# Tuning a minibinder against a thioredoxin family protein

The binder covers a patch of loops and neighbouring helices on a thioredoxin family protein from the TACK group. This surface combines a proline-rich stretch, exposed hydrophobic side chains and an acidic edge.

Target sequence: MAYDMDCLSAFKFVDLYRESSLMNKFIYRHIVIYRMWYFMEVIVKIFGTEPPCAKCKATEKVAKEVAEEFSGKVKVVKLSALSEEADRYGVFITPSIVVNDKLVFSGRVPSKNELKKAIEEAMASQP

Starting binder, 90 residues: GIIDELIKAVKEKDLKKGLELIRNDPEAKKDAAEELKYFENGDDEPPDSDRAQQIFLLIMKIFKRNGLDVDNEEDKKKIIKKIKEVVGDS

The two are predicted to dock like this:
Amino acid sequence: MAYDMDCLSAFKFVDLYRESSLMNKFIYRHIVIYRMWYFMEVIVKIFGTEPPCAKCKATEKVAKEVAEEFSGKVKVVKLSALSEEADRYGVFITPSIVVNDKLVFSGRVPSKNELKKAIEEAMASQP
Amino acid sequence: GIIDELIKAVKEKDLKKGLELIRNDPEAKKDAAEELKYFENGDDEPPDSDRAQQIFLLIMKIFKRNGLDVDNEEDKKKIIKKIKEVVGDS
Repeated sequence: MAYDMDCLSAFKFVDLYRESSLMNKFIYRHIVIYRMWYFMEVIVKIFGTEPPCAKCKATEKVAKEVAEEFSGKVKVVKLSALSEEADRYGVFITPSIVVNDKLVFSGRVPSKNELKKAIEEAMASQP
Repeated sequence: GIIDELIKAVKEKDLKKGLELIRNDPEAKKDAAEELKYFENGDDEPPDSDRAQQIFLLIMKIFKRNGLDVDNEEDKKKIIKKIKEVVGDS
């Protein structure tokens, strides 16, 4: 289940269940919740240099190890600190780590526990 | 400090000011020269100075905001040449 079903498939399934008993309303609620949950991926952006600094390499390793603990709910993306996206987040030192749209670490390698906490807070803040 | 002044130069897109800040600071010149060598040669051992790394990043951001893209080979050569002129390493 690495790829989500489109919204049209979900609506067809919902229409079928709406025409039946209270038990089908319970099933519909759970299916909608599971679909929304698969769309709530957390993106960890690591802004670094090319060629990479030692702290940038270490941060990438920590992020990959942490992402494995979240069973595919966390995607790690490496980006250039010279990119326009880096400018949008105010990145002026490397490594810099953005979790979803929040700059959470700058200029240091986070511990696994620190990064896990930032990811969990981002998950809790998703609509 | 020089980091704050360089950040201001980045925000203002002021390449001349950014390069002059480096030219007038002997420690910044040394840091930039060391980082430039790593940048050119891709040695496995980057300079072990957070300050040097930050200074070089800020210089590169000023170049990018002035239209010189490090991923373009002609622009990269221009960037290297200009930094060498500032640090006195030709």

All structures and binding outcomes here are computed predictions, not measurements. Each variant is compared with the parent sequence, the best design up to that point. Changes are always to the binder, whose helix 4 supplies most of the starting interface.

## 1. Q54N + K77E

Q54, in helix 4, hydrogen-bonds to the backbone of target F92 and packs against I93; K77, in helix 5, has no lasting target contact. With both changes in place, predicted binding is about the same as for the parent sequence, which stays. N54 keeps I93 and hydrogen-bonds to T94 instead of F92, possibly an even trade.

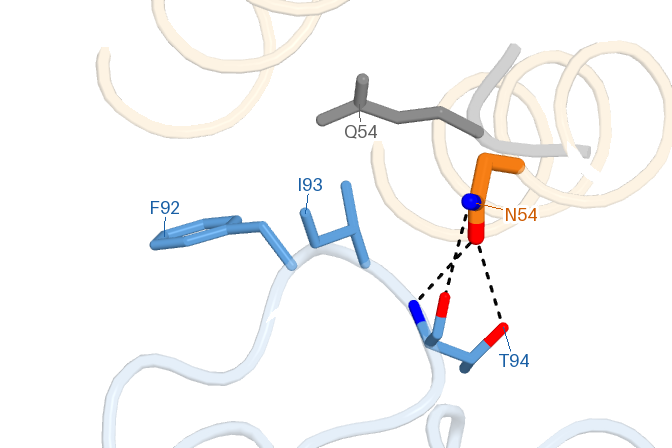
Q54N beside target F92, I93 and T94, with the old side chain gray, the new one orange and target residues blue. Here and below, any dashes link polar atoms that lie close in one sampled model; the text counts only contacts that most of the models share.

## 2. R65L

R65, in helix 4, forms a salt bridge with target D87. Note on R65L: predicted binding stays about level, and the parent sequence stands. Leucine only grazes D87, but binder K64 now pairs with target E84 and D87, which may compensate.

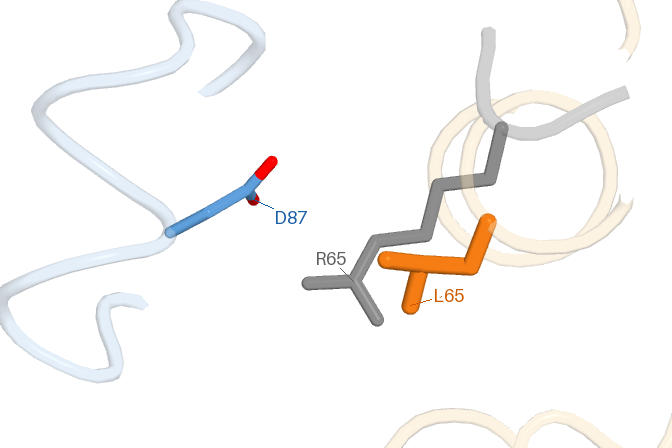
R65L near target D87.

## 3. Q54V + K64D

Q54 contacts target F92 and I93, while K64, further along helix 4, rests against L82. The pair yields a binder predicted to grip far less firmly, and is dropped. No reliable pose emerges. Valine has no side-chain hydrogen bonds to offer, and aspartate brings negative charge near target E84 and D87; either could be responsible.

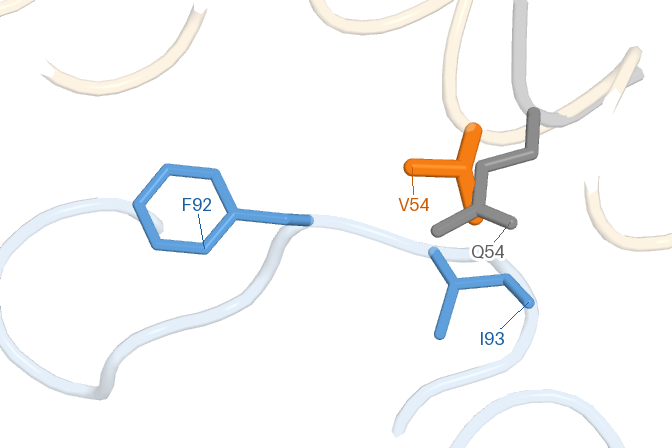
Q54V with target F92 and I93.

## 4. Q54N + L58I

Q54 bonds to the backbone of target F92, and its helix 4 neighbour L58 packs on that residue's ring. With these changes, modelled binding is weaker, so neither is kept. N54 bonds to the T94 backbone instead, I58 only brushes F92 and I93, and binder L57 loses F92. Poorer coverage of the ring is a plausible cause.

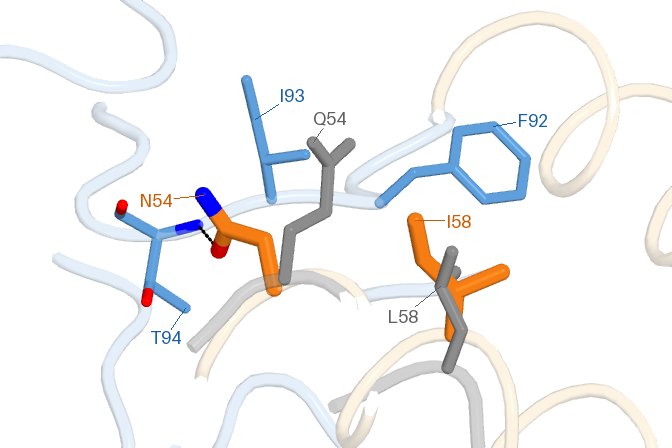
Q54N + L58I with target F92, I93 and T94.

## 5. L58E

L58 lies against target F92. Note on L58E: predicted binding drops sharply, and leucine stays. The complex cannot be placed with confidence, probably because burying a carboxylate against a hydrophobic ring is costly.

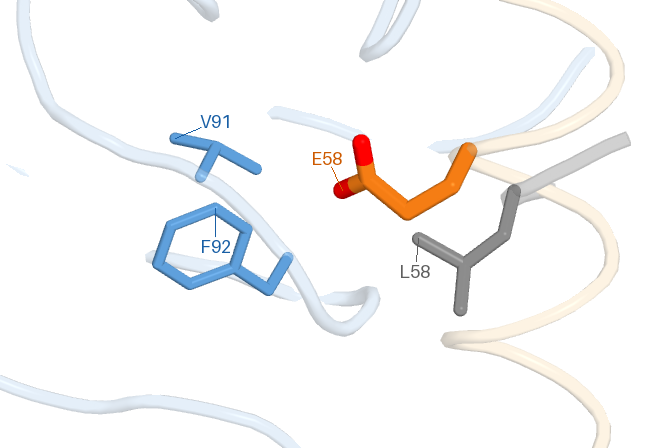
L58E beside target V91 and F92.

## 6. Q53H + M60L

In helix 4, Q53 touches target C53 and M60 touches L82. This variant is expected to grip the target more firmly and becomes the parent sequence. H53 reaches T49 as well as C53, while L60 keeps L82. Binder I7 gains target I93 and binder P46 gains P51, although binder D50 loses its salt bridge to K55 and Q54 leaves I93. Wider packing may explain the gain, but neither change can be credited alone.

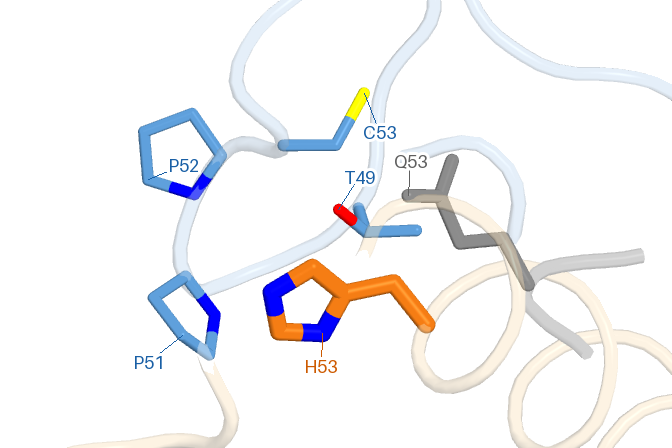
Q53H with target T49, P51, P52 and C53.

## 7. G42P + L68Y

G42 and L68 both sit in binder loops, without steady target contacts. With G42P + L68Y in place, predicted binding is stronger, and both are carried forward. Neither new residue engages the target, so contacts do not explain the result. Proline might stiffen its loop, but that effect is not isolated.

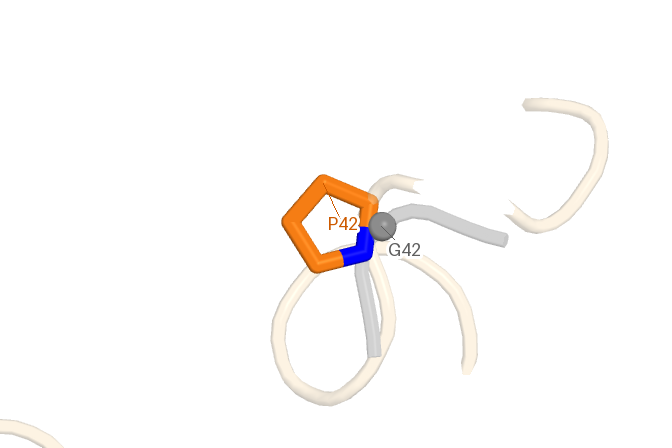
G42P, with no target residue close enough to draw.

## 8. Q54N

In the current parent sequence, Q54 hydrogen-bonds to the backbones of target F92 and T94. Note on Q54N: computed binding goes down, and glutamine stays. N54 bonds to T94 and packs on I93 but loses F92, while binder D50 loses target A54. Asparagine seems too short to span F92 and T94. In variant 1 it gained T94 in exchange for F92; here glutamine already holds both.

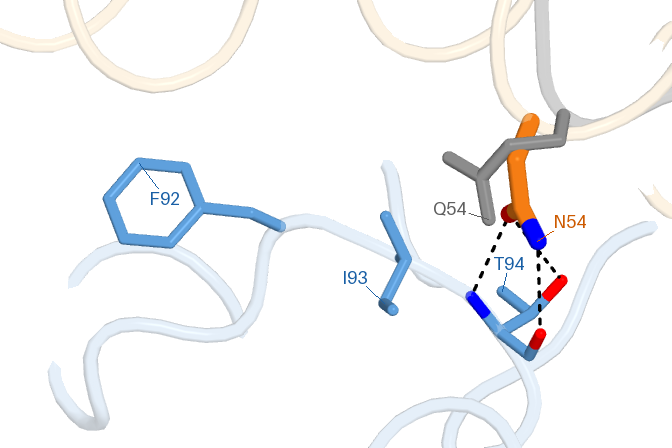
Q54N against target F92, I93 and T94.

## 9. K37R + Q54N

K37, in helix 3, makes no persistent target contact, while Q54 links target F92 and T94. The combination yields a binder predicted to hold less firmly, and is set aside. R37 also stays clear of the target, and N54 again loses F92. Given variant 8, Q54N probably accounts for the decline.

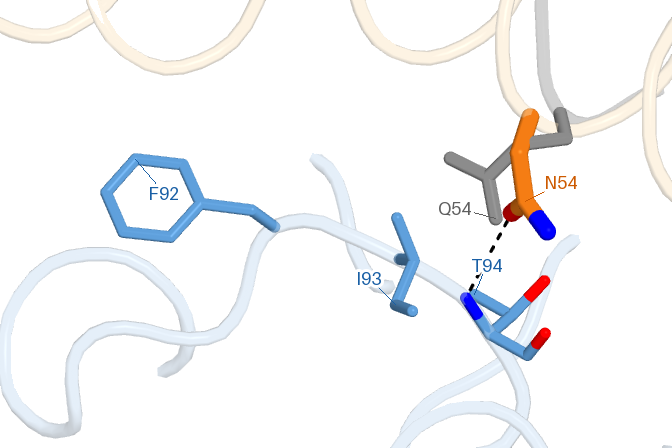
Q54N near target F92, I93 and T94.

## 10. Y38S

Y38, in helix 3, packs against target P51. With Y38S in place, modelled binding is weaker, and tyrosine is retained. Serine makes no steady contact. Aromatic rings stack well on proline, and this small side chain probably leaves P51 less covered.

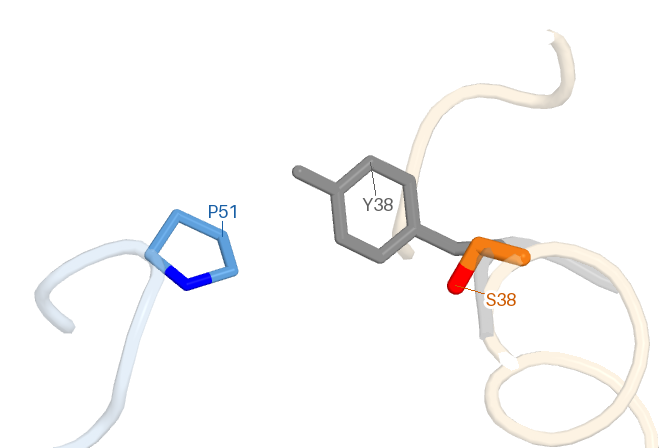
Y38S beside target P51.

## 11. Q54N + D89E

Q54 bonds to target F92 and T94; D89, in the binder's tail, has no regular target partner. Note on this pair: predicted binding falls, leaving the parent sequence unchanged. E89 finds no partner either, and N54 holds I93 and T94 without F92, pointing again to the shortened side chain.

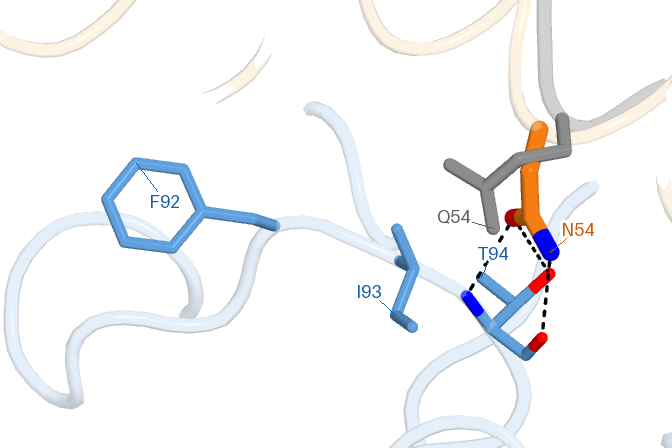
Q54N alongside target F92, I93 and T94.

## 12. I7F + Y38V

I7, in helix 1, packs on target F92 and I93, and Y38 covers P51. The variant is predicted to grip far less firmly and is discarded. F7 keeps F92 but not I93, V38 still touches P51, and binder K11 loses F92. The bulkier ring may displace helix 1, or valine may cover P51 poorly; the effects cannot be separated.

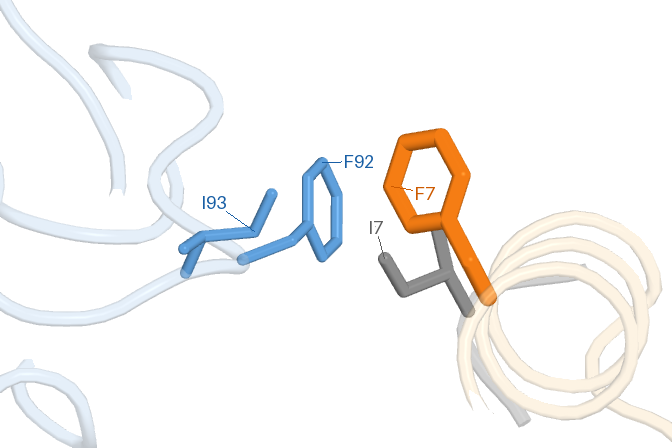
I7F with target F92 and I93.

## 13. H53K

Binder H53 packs against target T49 and C53. With H53K in place, predicted binding is stronger, and this variant becomes the parent sequence. Lysine keeps both partners and adds P52. No salt bridge appears, so its long, flexible chain may simply fit along this loop better.

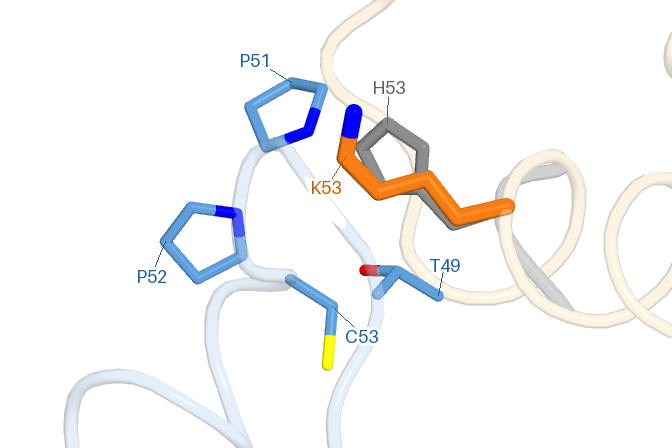
H53K with target T49, P51, P52 and C53.

## 14. D50E + K53R

Binder D50, in helix 4, packs on target C53 and A54 and hydrogen-bonds to the A54 and K55 backbone; K53 lies along T49, P52 and C53. Note on D50E + K53R: expected binding goes down, and neither is adopted. E50 keeps the backbone bonds but packs on K55 instead of A54. R53 retains T49 and bonds to the P51 backbone, giving up P52 and C53. Either larger side chain may spoil the fit.

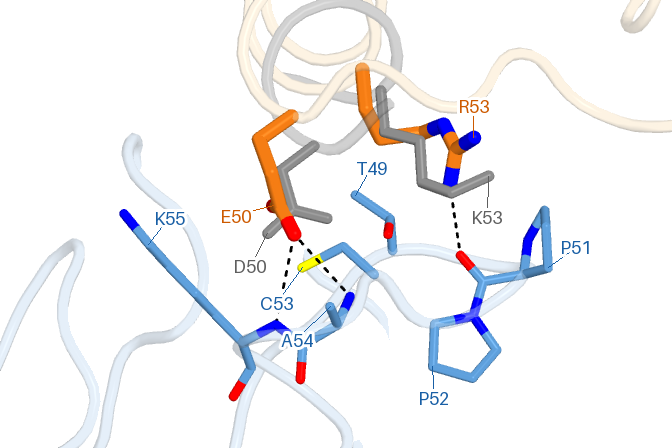
D50E + K53R with target T49 and P51 through K55.

## 15. I7M + K61F

I7 touches target F92 and I93. K61, in helix 4, bonds to the A81 and V91 backbone, packs on L82 and F92, and pairs with D87. The two changes yield a binder predicted to grip far more weakly, so the parent sequence remains. No dependable pose is found. Phenylalanine cannot replace lysine's polar interactions, a likely cause, though I7M may contribute.

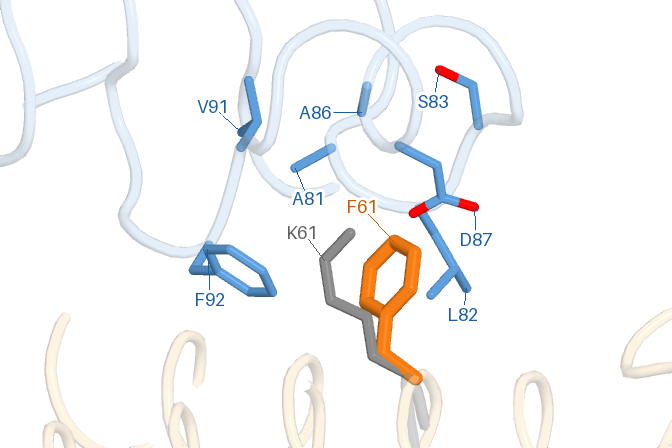
K61F laid onto the earlier design's pose, among target A81, L82, D87, V91 and F92.

## 16. K53E

Binder K53 runs along target T49, P52 and C53. With K53E in place, computed binding is far weaker, and lysine stays. Glutamate makes only glancing contact with C53 and T94, and binder D50 loses C53 and its bond to A54. Since similarly sized glutamine packed here, the negative charge probably suits this loop poorly.

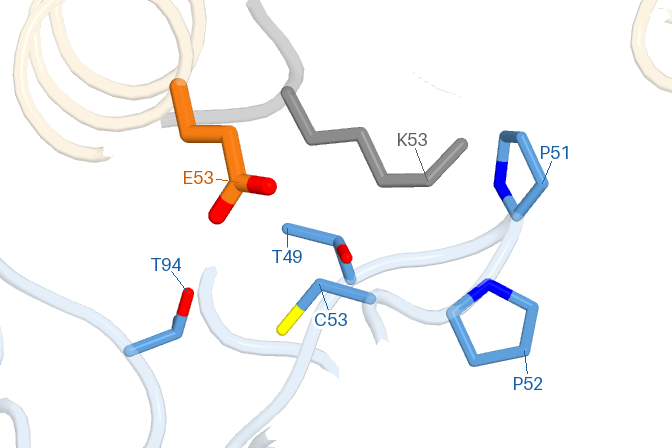
K53E near target T49, P51, P52, C53 and T94.

## What the target wants

The best design is variant 13, carrying G42P + Q53K + M60L + L68Y relative to the start. Its predicted binding is far stronger than the starting binder's, and its interface is modelled with confidence.

Final sequence: GIIDELIKAVKEKDLKKGLELIRNDPEAKKDAAEELKYFENPDDEPPDSDRAKQIFLLILKIFKRNGYDVDNEEDKKKIIKKIKEVVGDS

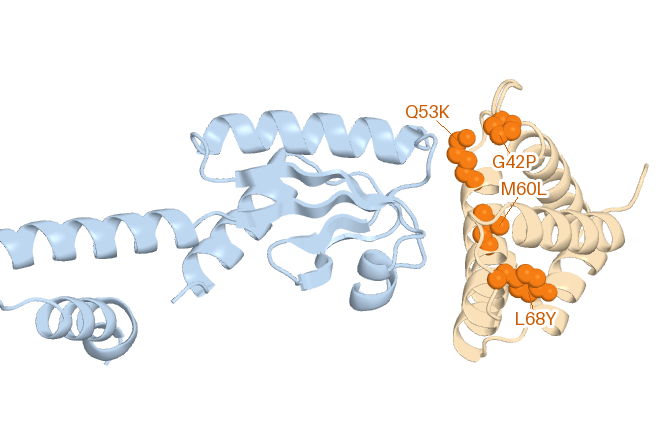
The final complex, with the target pale blue, the binder pale orange and side chains that differ from the start as orange spheres.

The predictions favor a nonpolar cover for target F92, supplied by binder I7, V10, L58 and the hydrocarbon stem of K11, with leucines at 57 and 60 against target L82. Along the proline-rich stretch, they favor tyrosine at binder position 38 and lysine at 53.

Polar side chains need the right reach. Binder Q54 spans the backbone of target F92 and T94, binder D50 bonds to that of A54 and K55, and binder K61 joins backbone bonds with a salt bridge to D87. Binder K64 and R65 also meet the acidic edge, though R65 appears replaceable.

Above all, the predictions argue against glutamate at binder positions 53 or 58, and also against shortening Q54 or shrinking Y38 to serine. Removing K61 or making position 64 acidic looks risky too, although each was tried only alongside another change.